The starting design was a nanobody modelled against an anti-sigma factor antagonist from Planotetraspora, with its CDR2 resting on a target helix and its CDR3 running along a neighbouring strand.

Target sequence: MELLNVTVEPAHQQVTVRVRGEIDIATADHLQHILDAALQEAQVSRLEVDMSGVRFMDCSGLRALLHAKERLEKDGGTITLVNLTPQVDRVLSILGFDHSLSHNLLDSKA

Starting nanobody: EVQLVESGGGVVQPGGSLRLSCVASRIISNLFAVAWYRQTPGNQRDWLATIFRRGNSFYADSVKGRFTVSRDNAKNTVYLQMNSLRPEDTALYYCRDLTYDYWGQGTLVTVSS

All structures and outcomes here were computed, so each verdict describes a predicted interface that no experiment has checked. Residues are numbered sequentially along each chain, not by an antibody scheme.

On the helix, binder Trp47 touched target His30, binder Phe58 covered target His30, His33 and Ile34, and binder Phe52 lay against target Ala37, Ala38 and Glu41. Binder Arg96, Leu98 and Thr99 hydrogen-bonded to the strand's backbone at Val6 and Val8. Between the two, Phe32 of CDR1 nestled against target Val8, Pro10, Glu41 and Ala42, while framework residues Tyr37 and Gln44 reached the target's N-terminus.

The first candidate carried N56T in CDR2, and after this swap the nanobody was predicted to bind more tightly. Asn56 had touched target Ala37 and hydrogen-bonded to Gln40. Threonine kept both interactions and also engaged target Glu41 through packing and through side-chain and backbone hydrogen bonds. Its compact pairing of methyl and hydroxyl apparently suited the helix end, even though binder Tyr37 lost target Glu2 and binder Gln44 lost its bond to target Met1. This candidate became the parent, the design on which further swaps were made and judged.

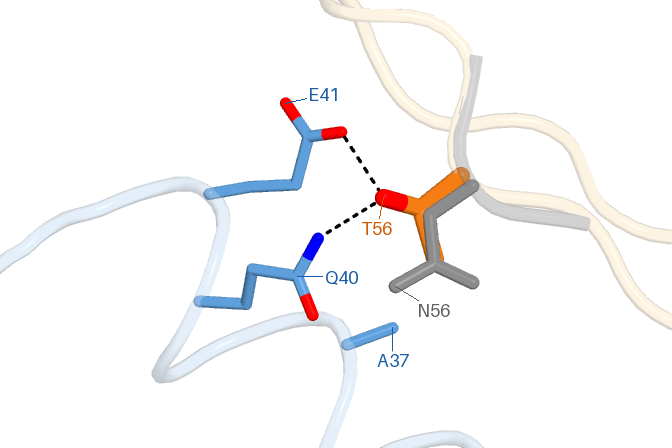
N56T, with the old side chain in gray, the new one in orange, and target Ala37, Gln40 and Glu41 in blue. Each close-up shows one of several predicted models, with close polar atoms joined by dashes; the text counts only contacts that most of the models share.

The variant combining F32Y, R53K and F58G probably bound worse, according to the model. Tyr32 kept target Pro10 and Glu41 but let go of Val8 and Ala42, and Gly58 gave up the old ring's packing along the helix. Lys53 gained a backbone hydrogen bond to target Glu41, while binder Thr56 lost its own. Reduced nonpolar contact was a plausible cause, though no single swap could be blamed.

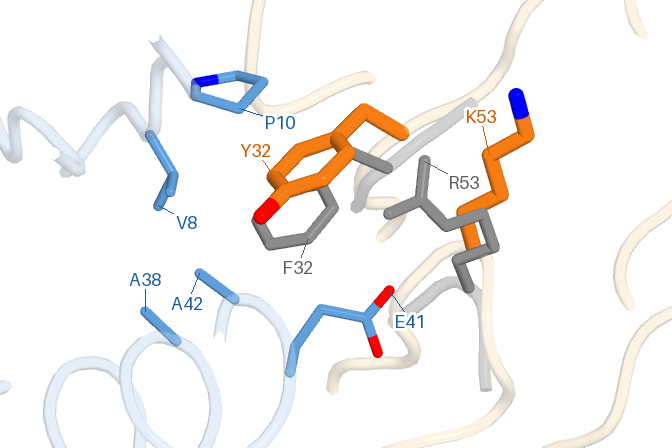
F32Y and R53K near target Val8, Pro10, Ala38, Glu41 and Ala42.

From what the model said, F32Y alone likely diminished binding greatly. The ring still reached target Val8, Pro10 and Glu41 but lost Ala42, and binder Thr56 loosened its hold on target Gln40 and Glu41. Tyrosine adds only a hydroxyl, which may have been hard to accommodate between strand and helix in this parent.

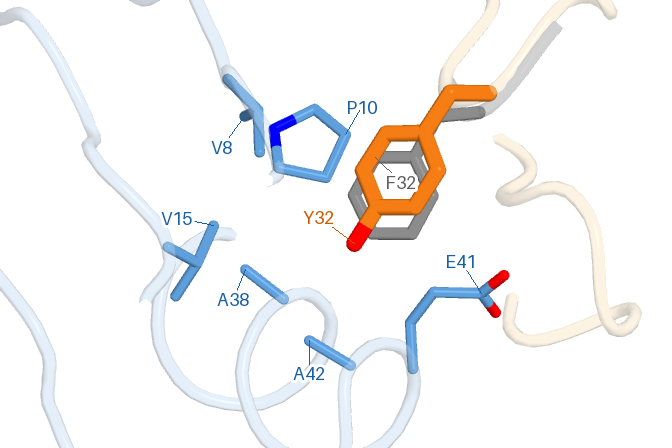
F32Y among target Val8, Pro10, Val15, Ala38, Glu41 and Ala42.

R53K alone was predicted to be a neutral change. Arginine and lysine each only grazed target Glu41, so this CDR2 swap kept the positive charge and had little contact to disturb. The parent stayed as it was.

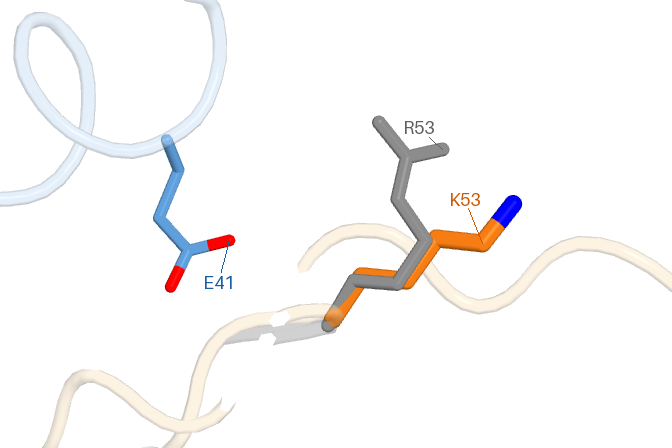
R53K beside target Glu41.

After F32Y, R53K and L98E together, the nanobody was expected to bind far more loosely. Tyr32 again lacked target Val8 and Ala42, and binder Thr56 lost its hydrogen bond to target Gln40, although the Lys53 backbone bonded to target Glu41. In CDR3, Glu98 retained leucine's backbone pairing with target Val8, so any cost of its new charge was not evident in the contacts.

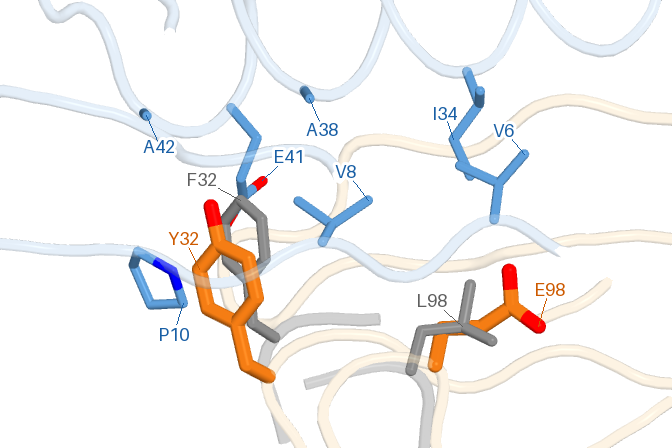
F32Y and L98E with target Val6, Val8, Pro10, Ile34 and Glu41.

The F32Y, S57T and L98E variant also bound far worse in the prediction. Binder position 57 made no lasting contact as either serine or threonine, and Glu98 kept the backbone pairing. Tyr32 held only target Pro10 and Glu41, while binder Thr56 lost hydrogen bonds to the helix. Suspicion therefore fell mainly on the swaps shared with the previous candidate.

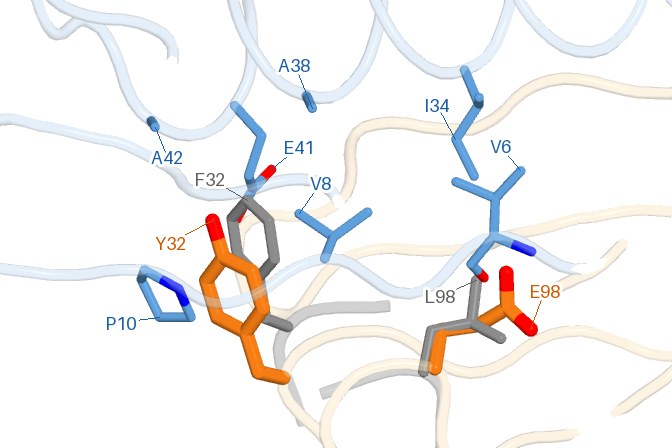
F32Y and L98E amid target Val6, Val8, Pro10, Ala38, Glu41 and Ala42.

By the model's account, F32L, F52W and R54F together likely weakened binding severely. In the parent, all three positions touched target Glu41, and Arg54 also hydrogen-bonded to target Gln43. The variant could not be placed reliably, leaving its contacts unknown. Shrinking one side chain, enlarging another and removing a positive charge may have changed this patch too much.

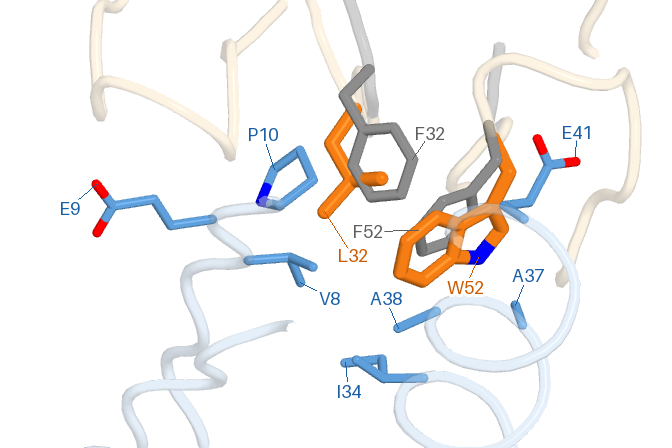
F52W and F32L laid onto the parent's pose, near target Val8, Pro10, Ala37, Ala38 and Glu41.

L98E by itself gave what was computed to be a much worse binder. The backbone bond to target Val8 survived, and the only loss was between binder Phe32 and target Ala42, which hardly explained the drop. A carboxylate near the target's nonpolar Val6 and Val8 might have been costly to strip of water, at least as this parent sat.

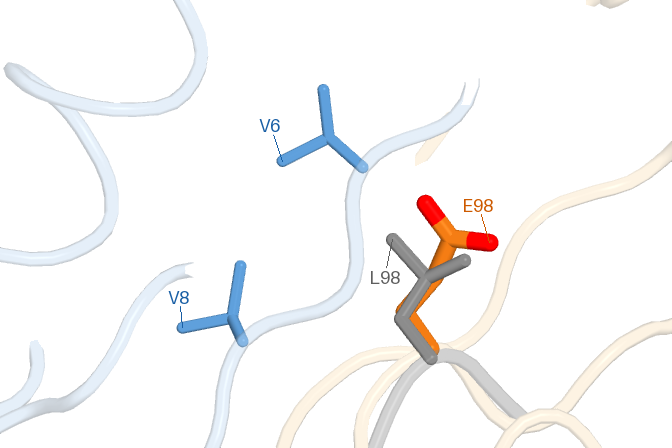
L98E beside target Val6 and Val8.

After F32I, R96W and L98Y, predicted binding was far looser. Arg96 had hydrogen-bonded to target Asn5 and the Val6 backbone, Leu98 had paired with the strand, and Phe32 had bridged strand and helix. No dependable pose emerged, so crowding of the strand by the new aromatic rings remained only a guess.

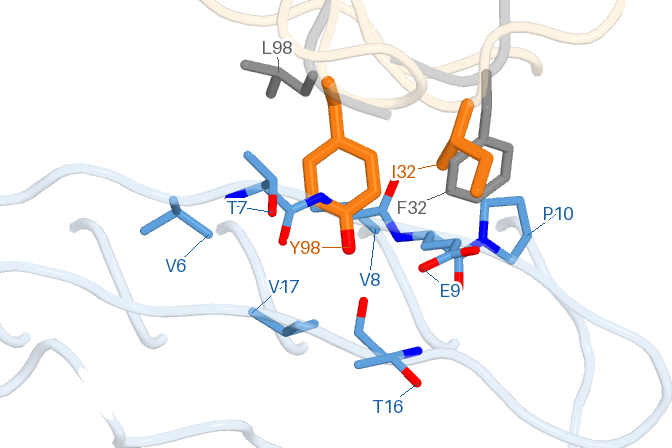
L98Y and F32I laid onto the parent's pose, along target Val6 through Pro10.

The F52M, R53D and T99V variant probably bound far worse, the model indicated. Its placement was too uncertain to read contacts from. Chemically, the swaps removed the ring lying on target Ala37 and Ala38, put a negative charge near target Glu41, and deleted the hydroxyl that had bonded to the target's Val8 backbone. Any of these could have contributed.

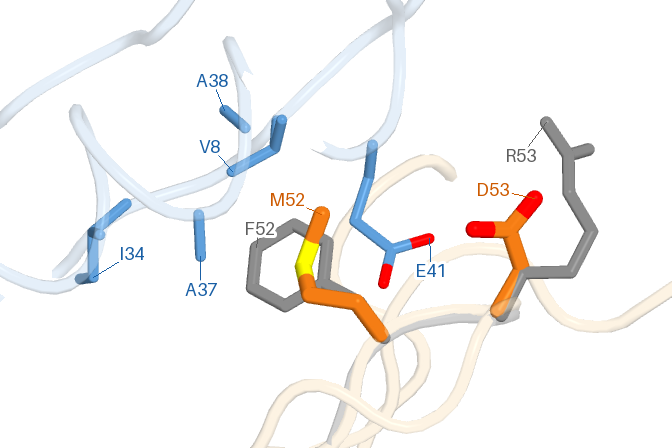
F52M and R53D laid onto the parent's pose, near target Val8, Ile34, Ala37, Ala38 and Glu41.

From what the model said, S57T, F58G and L98E together likely enhanced binding. Thr57 and Gly58 merely brushed target Ala37, and Glu98 kept its backbone bond to target Val8. The gains lay in the framework, where binder Arg45 paired backbones with target Met1 and joined binder Gln44 in packing against target Glu2. Meanwhile, packing on target Ala42 and Thr7 and the hydrogen bond to Gln40 were lost.

Removing the bulky Phe58 may have let the nanobody settle differently and accommodate a glutamate that had been harmful alone. Neither F58G nor S57T was tested singly, however, so the credit belonged to the combination. All three swaps joined N56T in the new parent.

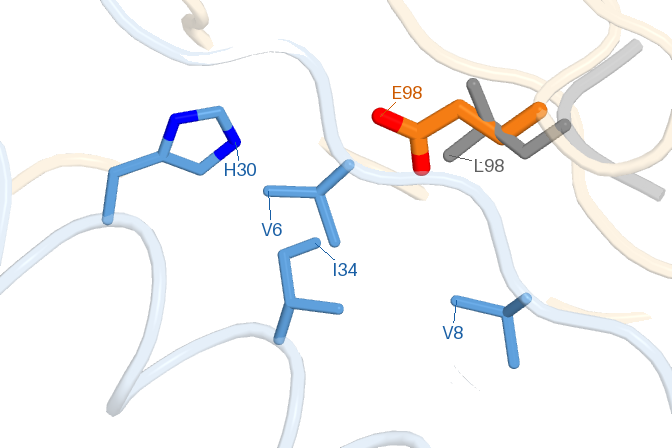
L98E with target Val6, Val8, His30 and Ile34.

T56V on this parent was modelled as a neutral change and was not kept. Valine, shaped like threonine but without the hydroxyl, preserved the packing against target Ala37, Gln40 and Glu41 while losing the hydrogen bonds to Glu41. This suggested that fit mattered more here than hydrogen bonding.

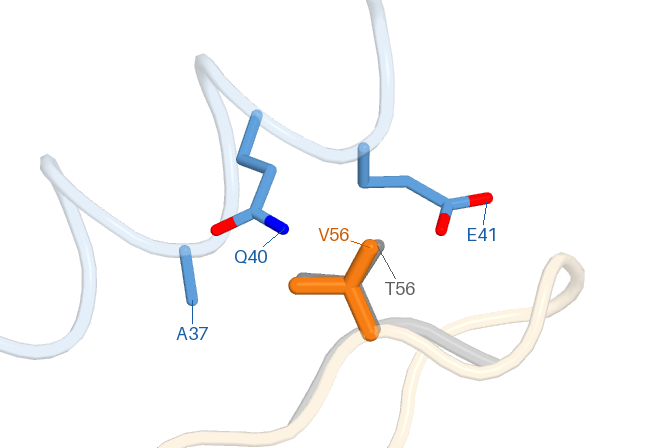
T56V against target Ala37, Gln40 and Glu41.

After F32Y, R53F and T56S, the nanobody was predicted to bind as before, and the parent stood. Tyr32 lost target Val8, Phe53 kept the backbone bond to target Glu41, and Ser56 traded packing on target Ala37 for a further bond to that glutamate. Binder Thr50 picked up target Ile34 as binder Gln44 lost target Met1 and Glu2. Tyrosine was thus tolerable here, perhaps owing to the changed parent or to its companion swaps.

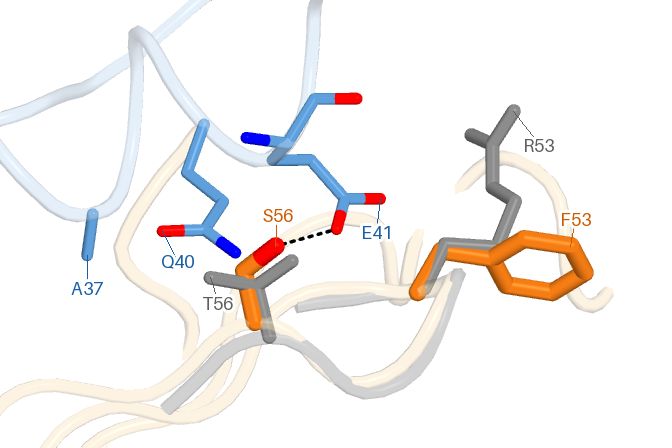
T56S and R53F near target Ala37, Gln40 and Glu41.

The F32I variant bound far worse in the model. Where phenylalanine had spanned target Val8, Pro10 and Glu41, isoleucine reached only Pro10, and binder Thr99 also lost its packing on target Val8 and Glu9. Hydrophobicity alone seemed insufficient without the ring's reach.

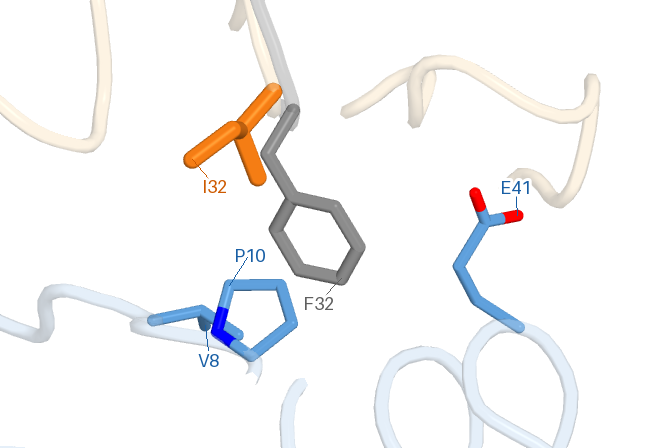
F32I beside target Val8, Pro10 and Glu41.

According to the prediction, D101H in CDR3 likely diminished binding sharply. Asp101 had formed a salt bridge with target Arg20 and a hydrogen bond with Asn5, despite lying near the target's like-charged Glu2. Histidine bonded to target Asn5 and Thr7 but lost the bridge. Binder Arg96 now paired with target Glu2, and both it and binder Glu98 lost their bonds to the strand's backbone. The aspartate may therefore have helped keep CDR3 aligned.

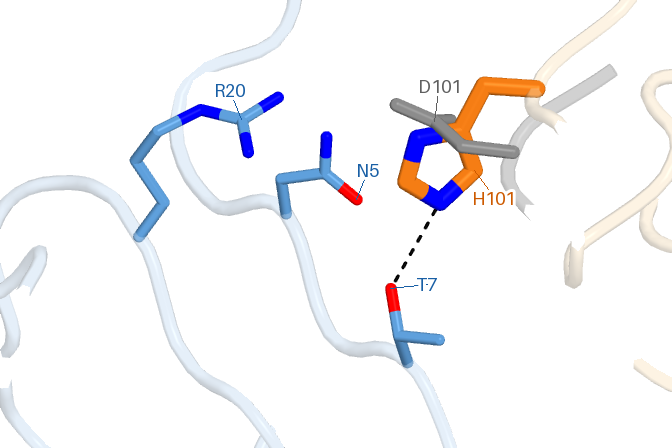
D101H with target Asn5, Thr7 and Arg20.

F32Y, T99S and D101Y together made a much worse predicted binder. Tyr32 kept the parent's contacts, but Ser99 scarcely reached target Val8, giving up threonine's hydrogen bond and packing. Tyr101 lay on target Asn5 and Thr7 without the Arg20 salt bridge, and binder Arg96 again exchanged target Val6 for Glu2. The resemblance to D101H implicated position 101 without isolating it.

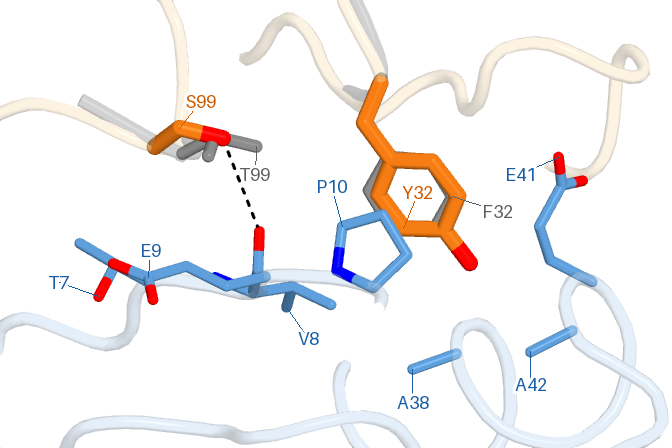
F32Y and T99S near target Thr7, Val8, Glu9, Pro10 and Glu41.

After T99N, the nanobody was expected to bind about as before, and the swap was not carried forward. Asn99 only skimmed target Thr7 through Pro10, losing threonine's packing and its bond to the Val8 backbone. New contacts of binder Thr50 with target Ile34 and binder Asp101 with target Thr7 may have compensated.

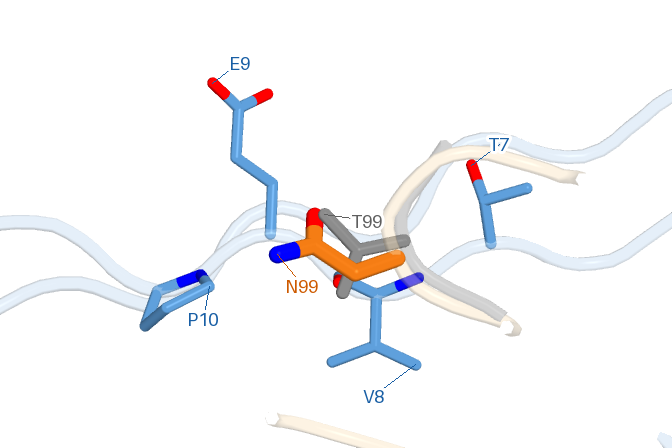
T99N along target Thr7, Val8, Glu9 and Pro10.

The best design overall carried N56T, S57T, F58G and L98E. It was predicted to bind far better than the start, with a confidently modelled interface.

Final nanobody: EVQLVESGGGVVQPGGSLRLSCVASRIISNLFAVAWYRQTPGNQRDWLATIFRRGTTGYADSVKGRFTVSRDNAKNTVYLQMNSLRPEDTALYYCRDETYDYWGQGTLVTVSS

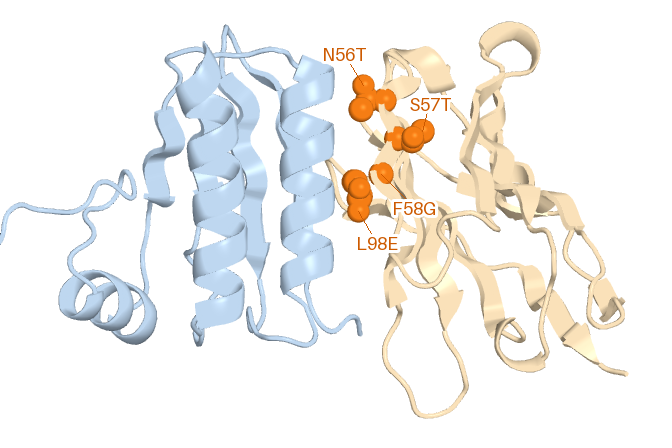
The final complex, with the target in pale blue, the binder in pale orange, and side chains that differ from the start as orange spheres.

Taken together, the predictions favored a binder that held the target's helix, strand and N-terminus at once. The clearest preferences were for Phe32, an aromatic ring spanning target Val8, Pro10 and Glu41, and Asp101, a carboxylate facing target Arg20. Binder Phe52 on the helix and Arg96 on the strand also carried contacts, though they were only changed alongside other residues, and framework Gln44 and Arg45 held the N-terminus. A compact side chain such as threonine or valine suited binder position 56, while positions 53 and 99 allowed some variation.

The predictions argued against aliphatic replacements for Phe32 and against removing the charge of Asp101, and tyrosine at position 32 was usually unfavorable. Glutamate at binder position 98 was favored only in the company of Thr57 and Gly58, so those three were best treated as a set.